The target is a DUF2187 domain-containing protein.

Target sequence: MSNFNGMVTPVVPSDAGKDFAVDTHVTFLVHGQPQTGVVTKQLKNAAVVEIDETQKNNHLMVHSNGVIVINYKQLKKI

Starting minibinder sequence: NAFEALVAANPTARRAARIIRREFRRLIRRVKREIRRRGLNVSMADLLTILNQGLNRIVDRVGDRLGLSDEIKNAINDVVFFEFQFSLNDD

This is the structural model for those sequences.
């Protein structure tokens, strides 16, 4: 890899991603525990989500640096 | 688990998943090494994007070679990437 910018290709979201544009508020499960967040980027079949910090999810926030990729089929709009 | 249900009677899907996990771990190590070696400033979001797209390519190549449906390929992609985010980062 001679150029880091060349490691990422432009992406068109699949049909499953139509409802999850950037800035959409979402809920999802992490190991069976409900979390919420905001979509910051759309990939083909998944969204990059910034996780909302709560009193119960400090371990998740530290481990993930507050960011997770979740498949559109596992997201719900709120 | 939907993945386990999909692959329960499909030994080819199980073989593909094993190959894909191994290739993905190699990709992860190579990307992290290149970032460190070149002193790149990469956000977590960018790192996850790079790795997700890399995994998509691995799954397409291995899955197509082994004749897997898109449905099974997508299931493998989802499970492998989710495992990585919460298990393999710490190892």
């Amino acid at each position: 890899m001679s150029n880091f910018n060349g490691m990422v290709t432009p992406v068109v979201p699949s049909d499953a991603g139509k409802d999850f544009a950037v800035d959409t508020h979402v809920t999802f499960l992490v190991h069976g525990q409900p979390q919420t967040g905001v979509v910051t980027k759309q990939l083909k079949n998944a969204a990059v989500v910034e996780i909302d910090e709560t009193q119960k999810n400090n371990h998740l926030m530290v481990h993930s640096n507050g960011v997770i990729v979740i498949n559109y089929k596992q997201l719900k709009k709120i | 688990n939907a993945f386990e249900a999909l692959v329960a009677a499909n030994p080819t899907a199980r073989r593909a998943a094993r190959i894909i996990r191994r290739e993905f771990r190699r990709l992860i190590r190579r990307v992290k090494r290149e970032i460190r070696r070149r002193g790149l400033n990469v956000s977590m979001a960018d790192l996850l994007t790079i790795l997700n797209q890399g995994l998509n390519r691995i799954v397409d190549r291995v899955g197509d070679r082994l004749g897997l449906s898109d449905e099974i390929k997508n299931a493998i992609n989802d499970v492998v990437f989710f495992e990585f985010q919460f298990s393999l980062n710490d190892d």

All structures and binding changes here are computed predictions, not laboratory measurements.

## V31H

Binder Val31, in helix 2, only grazes target Met7. Is the V31H variant a stronger binder than the starting design?

No, it is predicted to be equivalent. The histidine rests against target Phe4, while elsewhere binder Phe86 gains packing and binder Gln85 loses some. The start remains the running best.

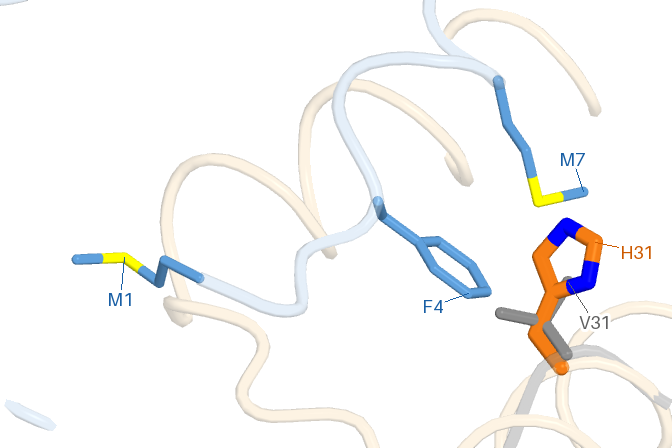
V31H near target Met1, Phe4 and Met7, with the old side chain gray, the new one orange and target residues blue. In every panel, a dashed line is a polar contact in that particular model; only those that persist from model to model count as bonds in the text.

## N52D

Binder Asn52, in helix 3, lies against target Leu43. Would you expect N52D to help this binder engage the target?

No, modelled engagement seems unaffected, and Asn52 stays. Aspartate is similar in shape and keeps the Leu43 contact, which may be why its charge is tolerated.

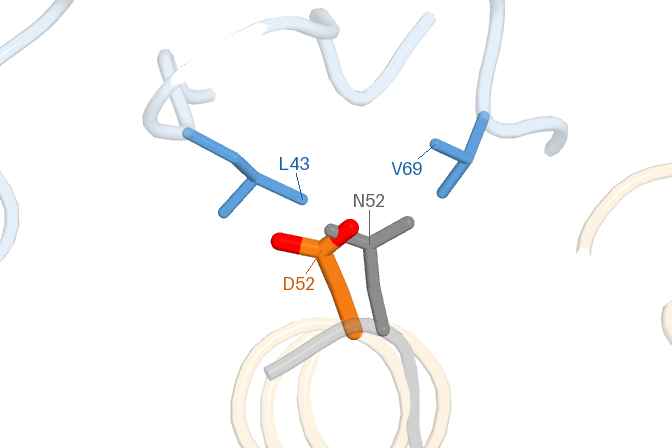
N52D beside target Leu43 and Val69.

## T49V

Binder Thr49, in helix 3, contacts target Val8 and Leu43. Does T49V improve, impair or maintain binding?

It improves predicted binding, and this variant becomes the running best. Valine keeps both contacts and adds target Lys41. Replacing a hydroxyl with a methyl group probably suits this largely nonpolar patch. Elsewhere, binder Val31 now meets target Phe4, and binder Phe3 gains packing with target Asn71 as binder Asp78 loses it.

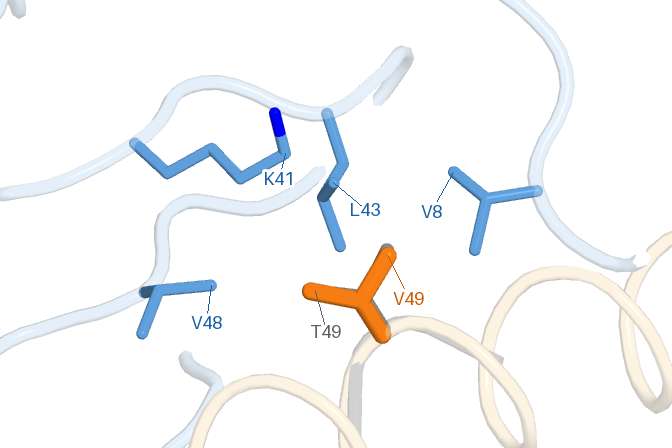
T49V among target Val8, Lys41, Leu43 and Val48.

## V31I

Binder Val31 now sits against target Phe4. Is binding impaired by V31I?

No, it is predicted to be preserved. The larger isoleucine also reaches target Met7, and binder Asn89 gains a hydrogen bond to the backbone of target His63. These additions bring no clear benefit, so Val31 stays.

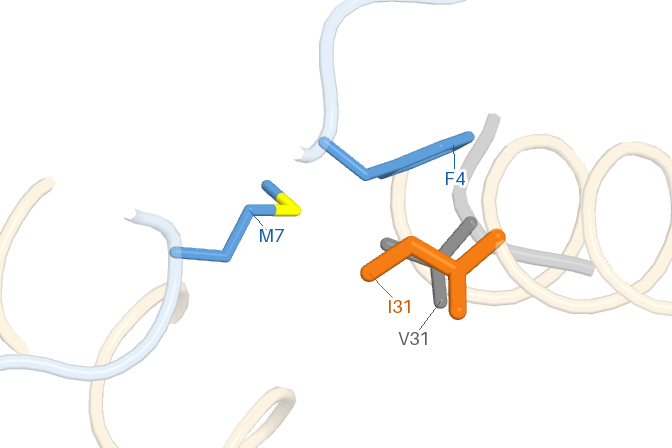
V31I beside target Phe4 and Met7.

## D78K

Binder Asp78, in helix 4, lightly brushes target Asn71 and Gln74. Would the D78K variant bind better or worse than the running best?

Far worse, by prediction, and it is dropped. The variant cannot be placed reliably on the target, so no contacts explain the result. Lysine may be too long for this spot, or its positive charge may be unwelcome.

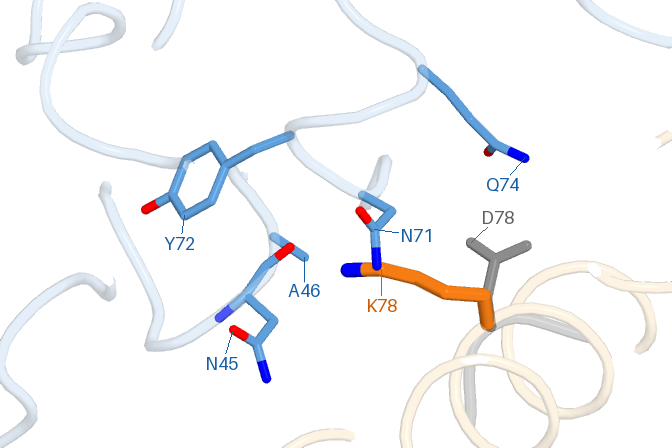
D78K laid onto the earlier design's pose, near target Asn45, Asn71 and Gln74.

## N89S

Binder Asn89, in the loop after helix 4, just reaches target His63. Does N89S weaken or strengthen the binder's grip?

Neither: the computed grip is essentially unchanged, and Asn89 stays. Serine hydrogen-bonds to His63, but binder Leu48 loses contact with target Ile68, perhaps offsetting any gain.

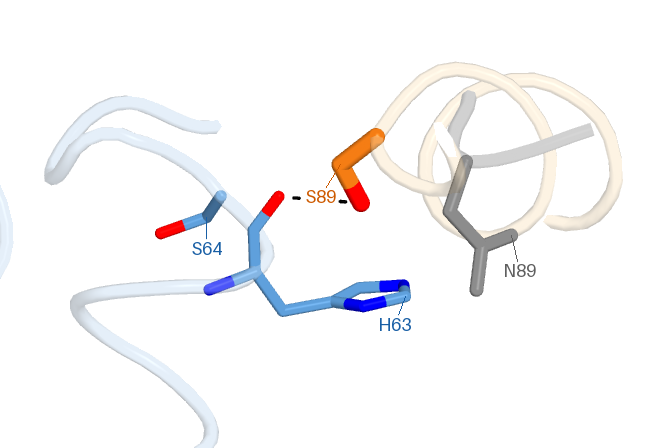
N89S beside target His63 and Ser64.

## F82I

Binder Phe82, in helix 4, rests on target Val30 and His31. Is the F82I variant a stronger binder than the running best?

No, it is modelled as equivalent. Isoleucine gives up both contacts and only skims target Val69, suggesting that the ring's packing is dispensable. The substitution is not kept.

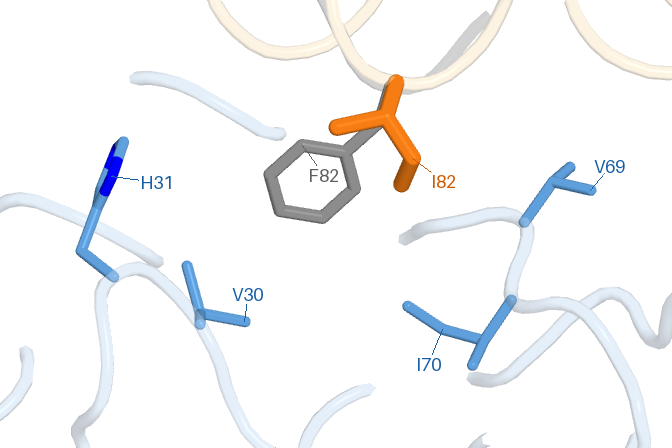
F82I near target Val30, His31, Val69 and Ile70.

## N52Y

Binder Asn52 still leans on target Leu43. Would you expect N52Y to help engagement?

No, predicted engagement is much the same, so Asn52 remains. Tyrosine spreads across target Leu43, Ala46 and Val69, but binder Val31 and Val49 lose their packing with target Phe4 and Val8, respectively. The large ring may trade one set of contacts for another.

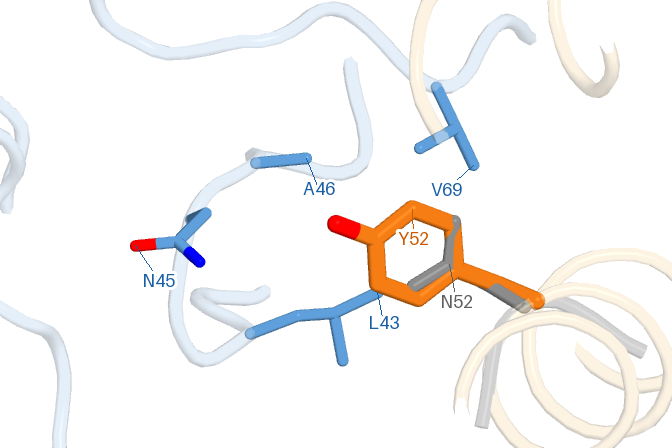
N52Y among target Leu43, Asn45, Ala46 and Val69.

## D78A

Binder Asp78 still makes only glancing contact with target Asn71 and Gln74. Does D78A improve, impair or maintain binding?

It is predicted to improve binding, making T49V+D78A the running best. Alanine packs against Asn71. A plausible reason is that it spares the cost of stripping water from a poorly paired charge, while needing far less room than lysine. Alanine also favors helices.

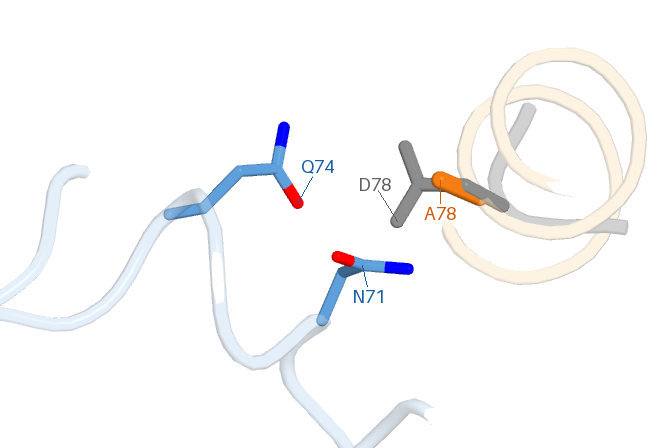
D78A beside target Asn71 and Gln74.

## D46M

Binder Asp46, in helix 3, has no lasting contact with the target. Is binding impaired by D46M?

No, computed binding is preserved. Methionine finds no steady partner either, so its nonpolar side chain appears to add nothing. Asp46 stays.

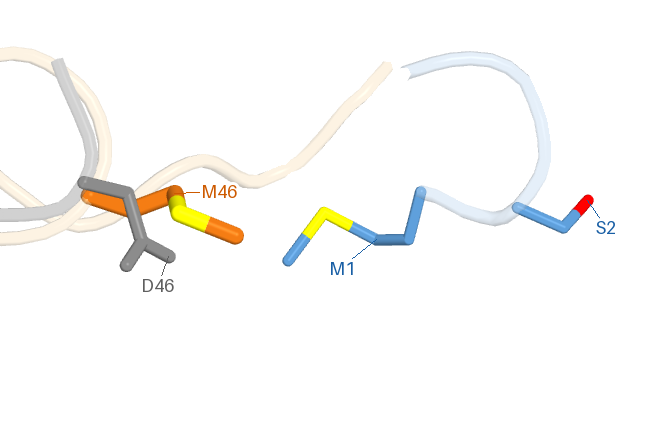
D46M near target Met1 and Ser2.

## N74S

Binder Asn74, in helix 4, touches target Asn45 and hydrogen-bonds to target Asn71. Would the N74S variant bind better or worse than the running best?

Neither: it is expected to bind about as well, and is not kept. The shorter serine loses both interactions, and binder Ala78 no longer packs against Asn71. The contacts do not explain why these losses cost so little.

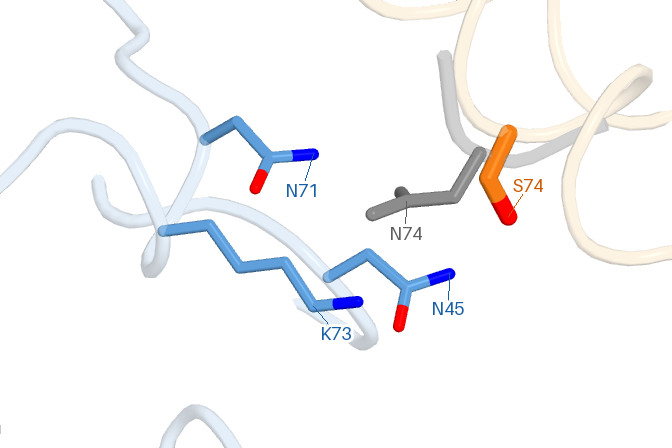
N74S near target Asn45, Asn71 and Lys73.

## F3A

Binder Phe3, in helix 1, lies across target Asn71, Lys73 and Gln74. Does F3A weaken or strengthen the grip?

The predicted grip is essentially unchanged, and Phe3 stays. Alanine scarcely reaches target Gln74, while binder Gln53 picks up target Val11. The ring may gain little from its polar neighbors.

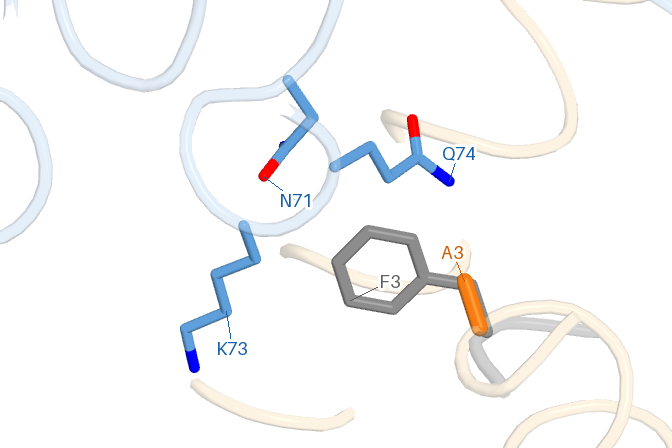
F3A beside target Asn71, Lys73 and Gln74.

## F3I

Binder Phe3 retains its contacts with target Asn71, Lys73 and Gln74. Is the F3I variant a stronger binder than the running best?

No, the two are equivalent in the prediction, and the substitution is set aside. Isoleucine packs only against target Gln74. Together with the alanine result, this suggests that position 3 does not need an aromatic ring.

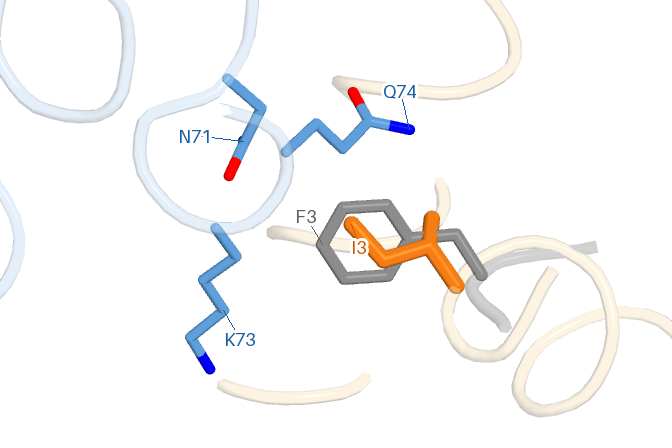
F3I beside target Asn71, Lys73 and Gln74.

## Q85Y

Binder Gln85, in helix 4, rests on target Val69 and hydrogen-bonds to that residue's backbone, while its own backbone bonds to target His63. Would you expect Q85Y to help engagement?

No, modelled engagement seems unaffected, and Gln85 stays. Tyrosine keeps the His63 bond, contacts target His63, Ser64, Val67 and Ile68, and hydrogen-bonds to Ser64 and the Val67 backbone. However, the Val69 interactions disappear and binder Phe86 leaves Ile68, so gains and losses may cancel.

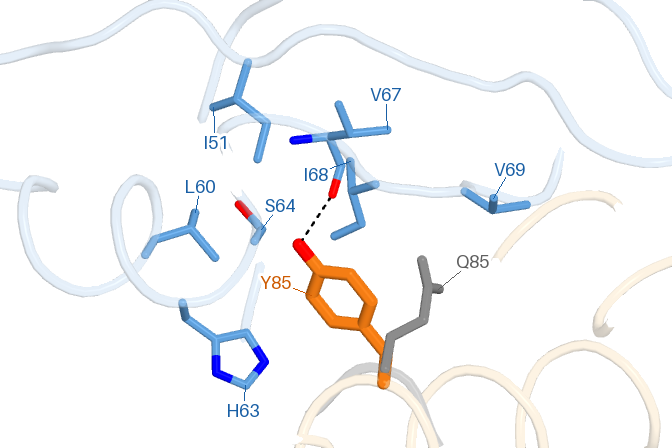
Q85Y among target His63, Ser64, Val67, Ile68 and Val69.

## F82H

The ring of binder Phe82 still meets target Val30 and His31. Does F82H improve, impair or maintain binding?

It is expected to maintain binding, so Phe82 remains. The smaller, more polar ring only grazes target His31. As with isoleucine, reduced packing here seems easy to tolerate.

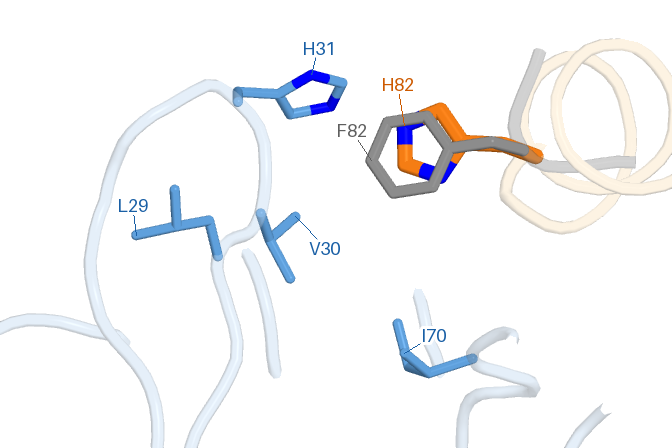
F82H near target Leu29, Val30, His31 and Ile70.

## F86R

Binder Phe86, in helix 4, nestles among target Val30, His31, Leu60, His63 and Ile68. Is binding impaired by F86R?

No, predicted binding is preserved, although arginine retains only the His31 contact. Binder Asn89 gains packing and a backbone hydrogen bond with His63, which might compensate. The running best is unchanged.

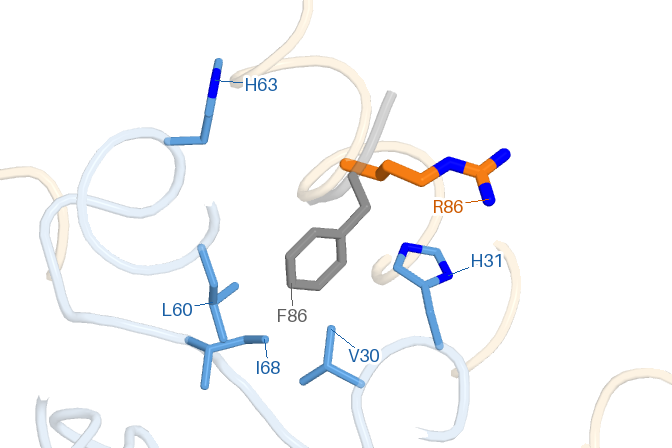
F86R among target Val30, His31, Leu60, His63 and Ile68.

## D46E

Binder Asp46 still lacks a steady partner on the target. Would the D46E variant bind better or worse than the running best?

About the same, by prediction, and it is not kept. Glutamate extends the same charge just far enough to brush target Met1. Like the methionine result, this suggests a peripheral position.

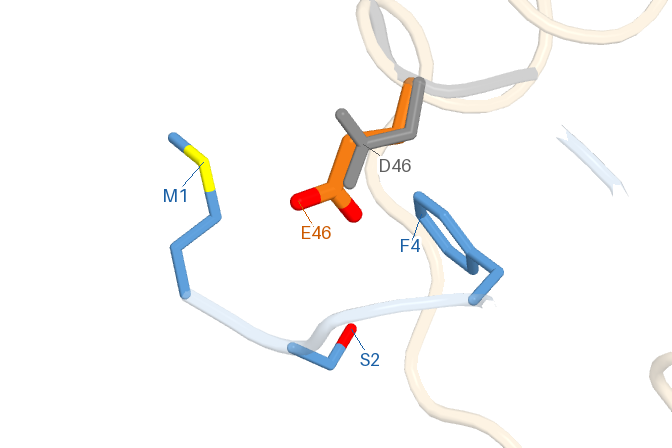
D46E near target Met1, Ser2 and Phe4.

## What the predictions favor

The best design overall is T49V+D78A, predicted to bind far better than the start, with a confidently modelled interface.

Final sequence: NAFEALVAANPTARRAARIIRREFRRLIRRVKREIRRRGLNVSMADLLVILNQGLNRIVDRVGDRLGLSDEIKNAINAVVFFEFQFSLNDD

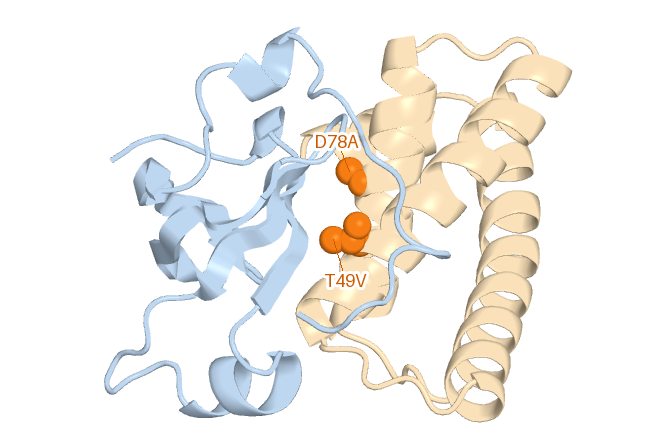
The whole final complex, with the target pale blue, the binder pale orange and the T49V and D78A side chains as orange spheres.

In the modelled interface, binder Ile35, Leu40, Val42 and Ile50 gather around target Phe4, while binder Met44, Leu48 and Phe81 cover the target strand bearing Val67 and Val69. Binder Gln53 hydrogen-bonds to the backbone of target Thr9. These binder positions are never varied, so their importance is inferred from structure alone.

The clearest preferences are for compact nonpolar side chains: valine at binder position 49, facing target Val8, Lys41 and Leu43, and alanine at position 78, facing target Asn71. The predictions argue against charge at 78, lysine above all.

Binder positions 3, 74, 82, 85 and 86 also contact the target but tolerate the single substitutions tried, as do 31, 46, 52 and 89. Adding bulk to reach more of the target, as with tyrosine at 52 or 85, brings no predicted gain. The predictions favor keeping the hydrophobic framework and fitting small, uncharged side chains closely at 49 and 78.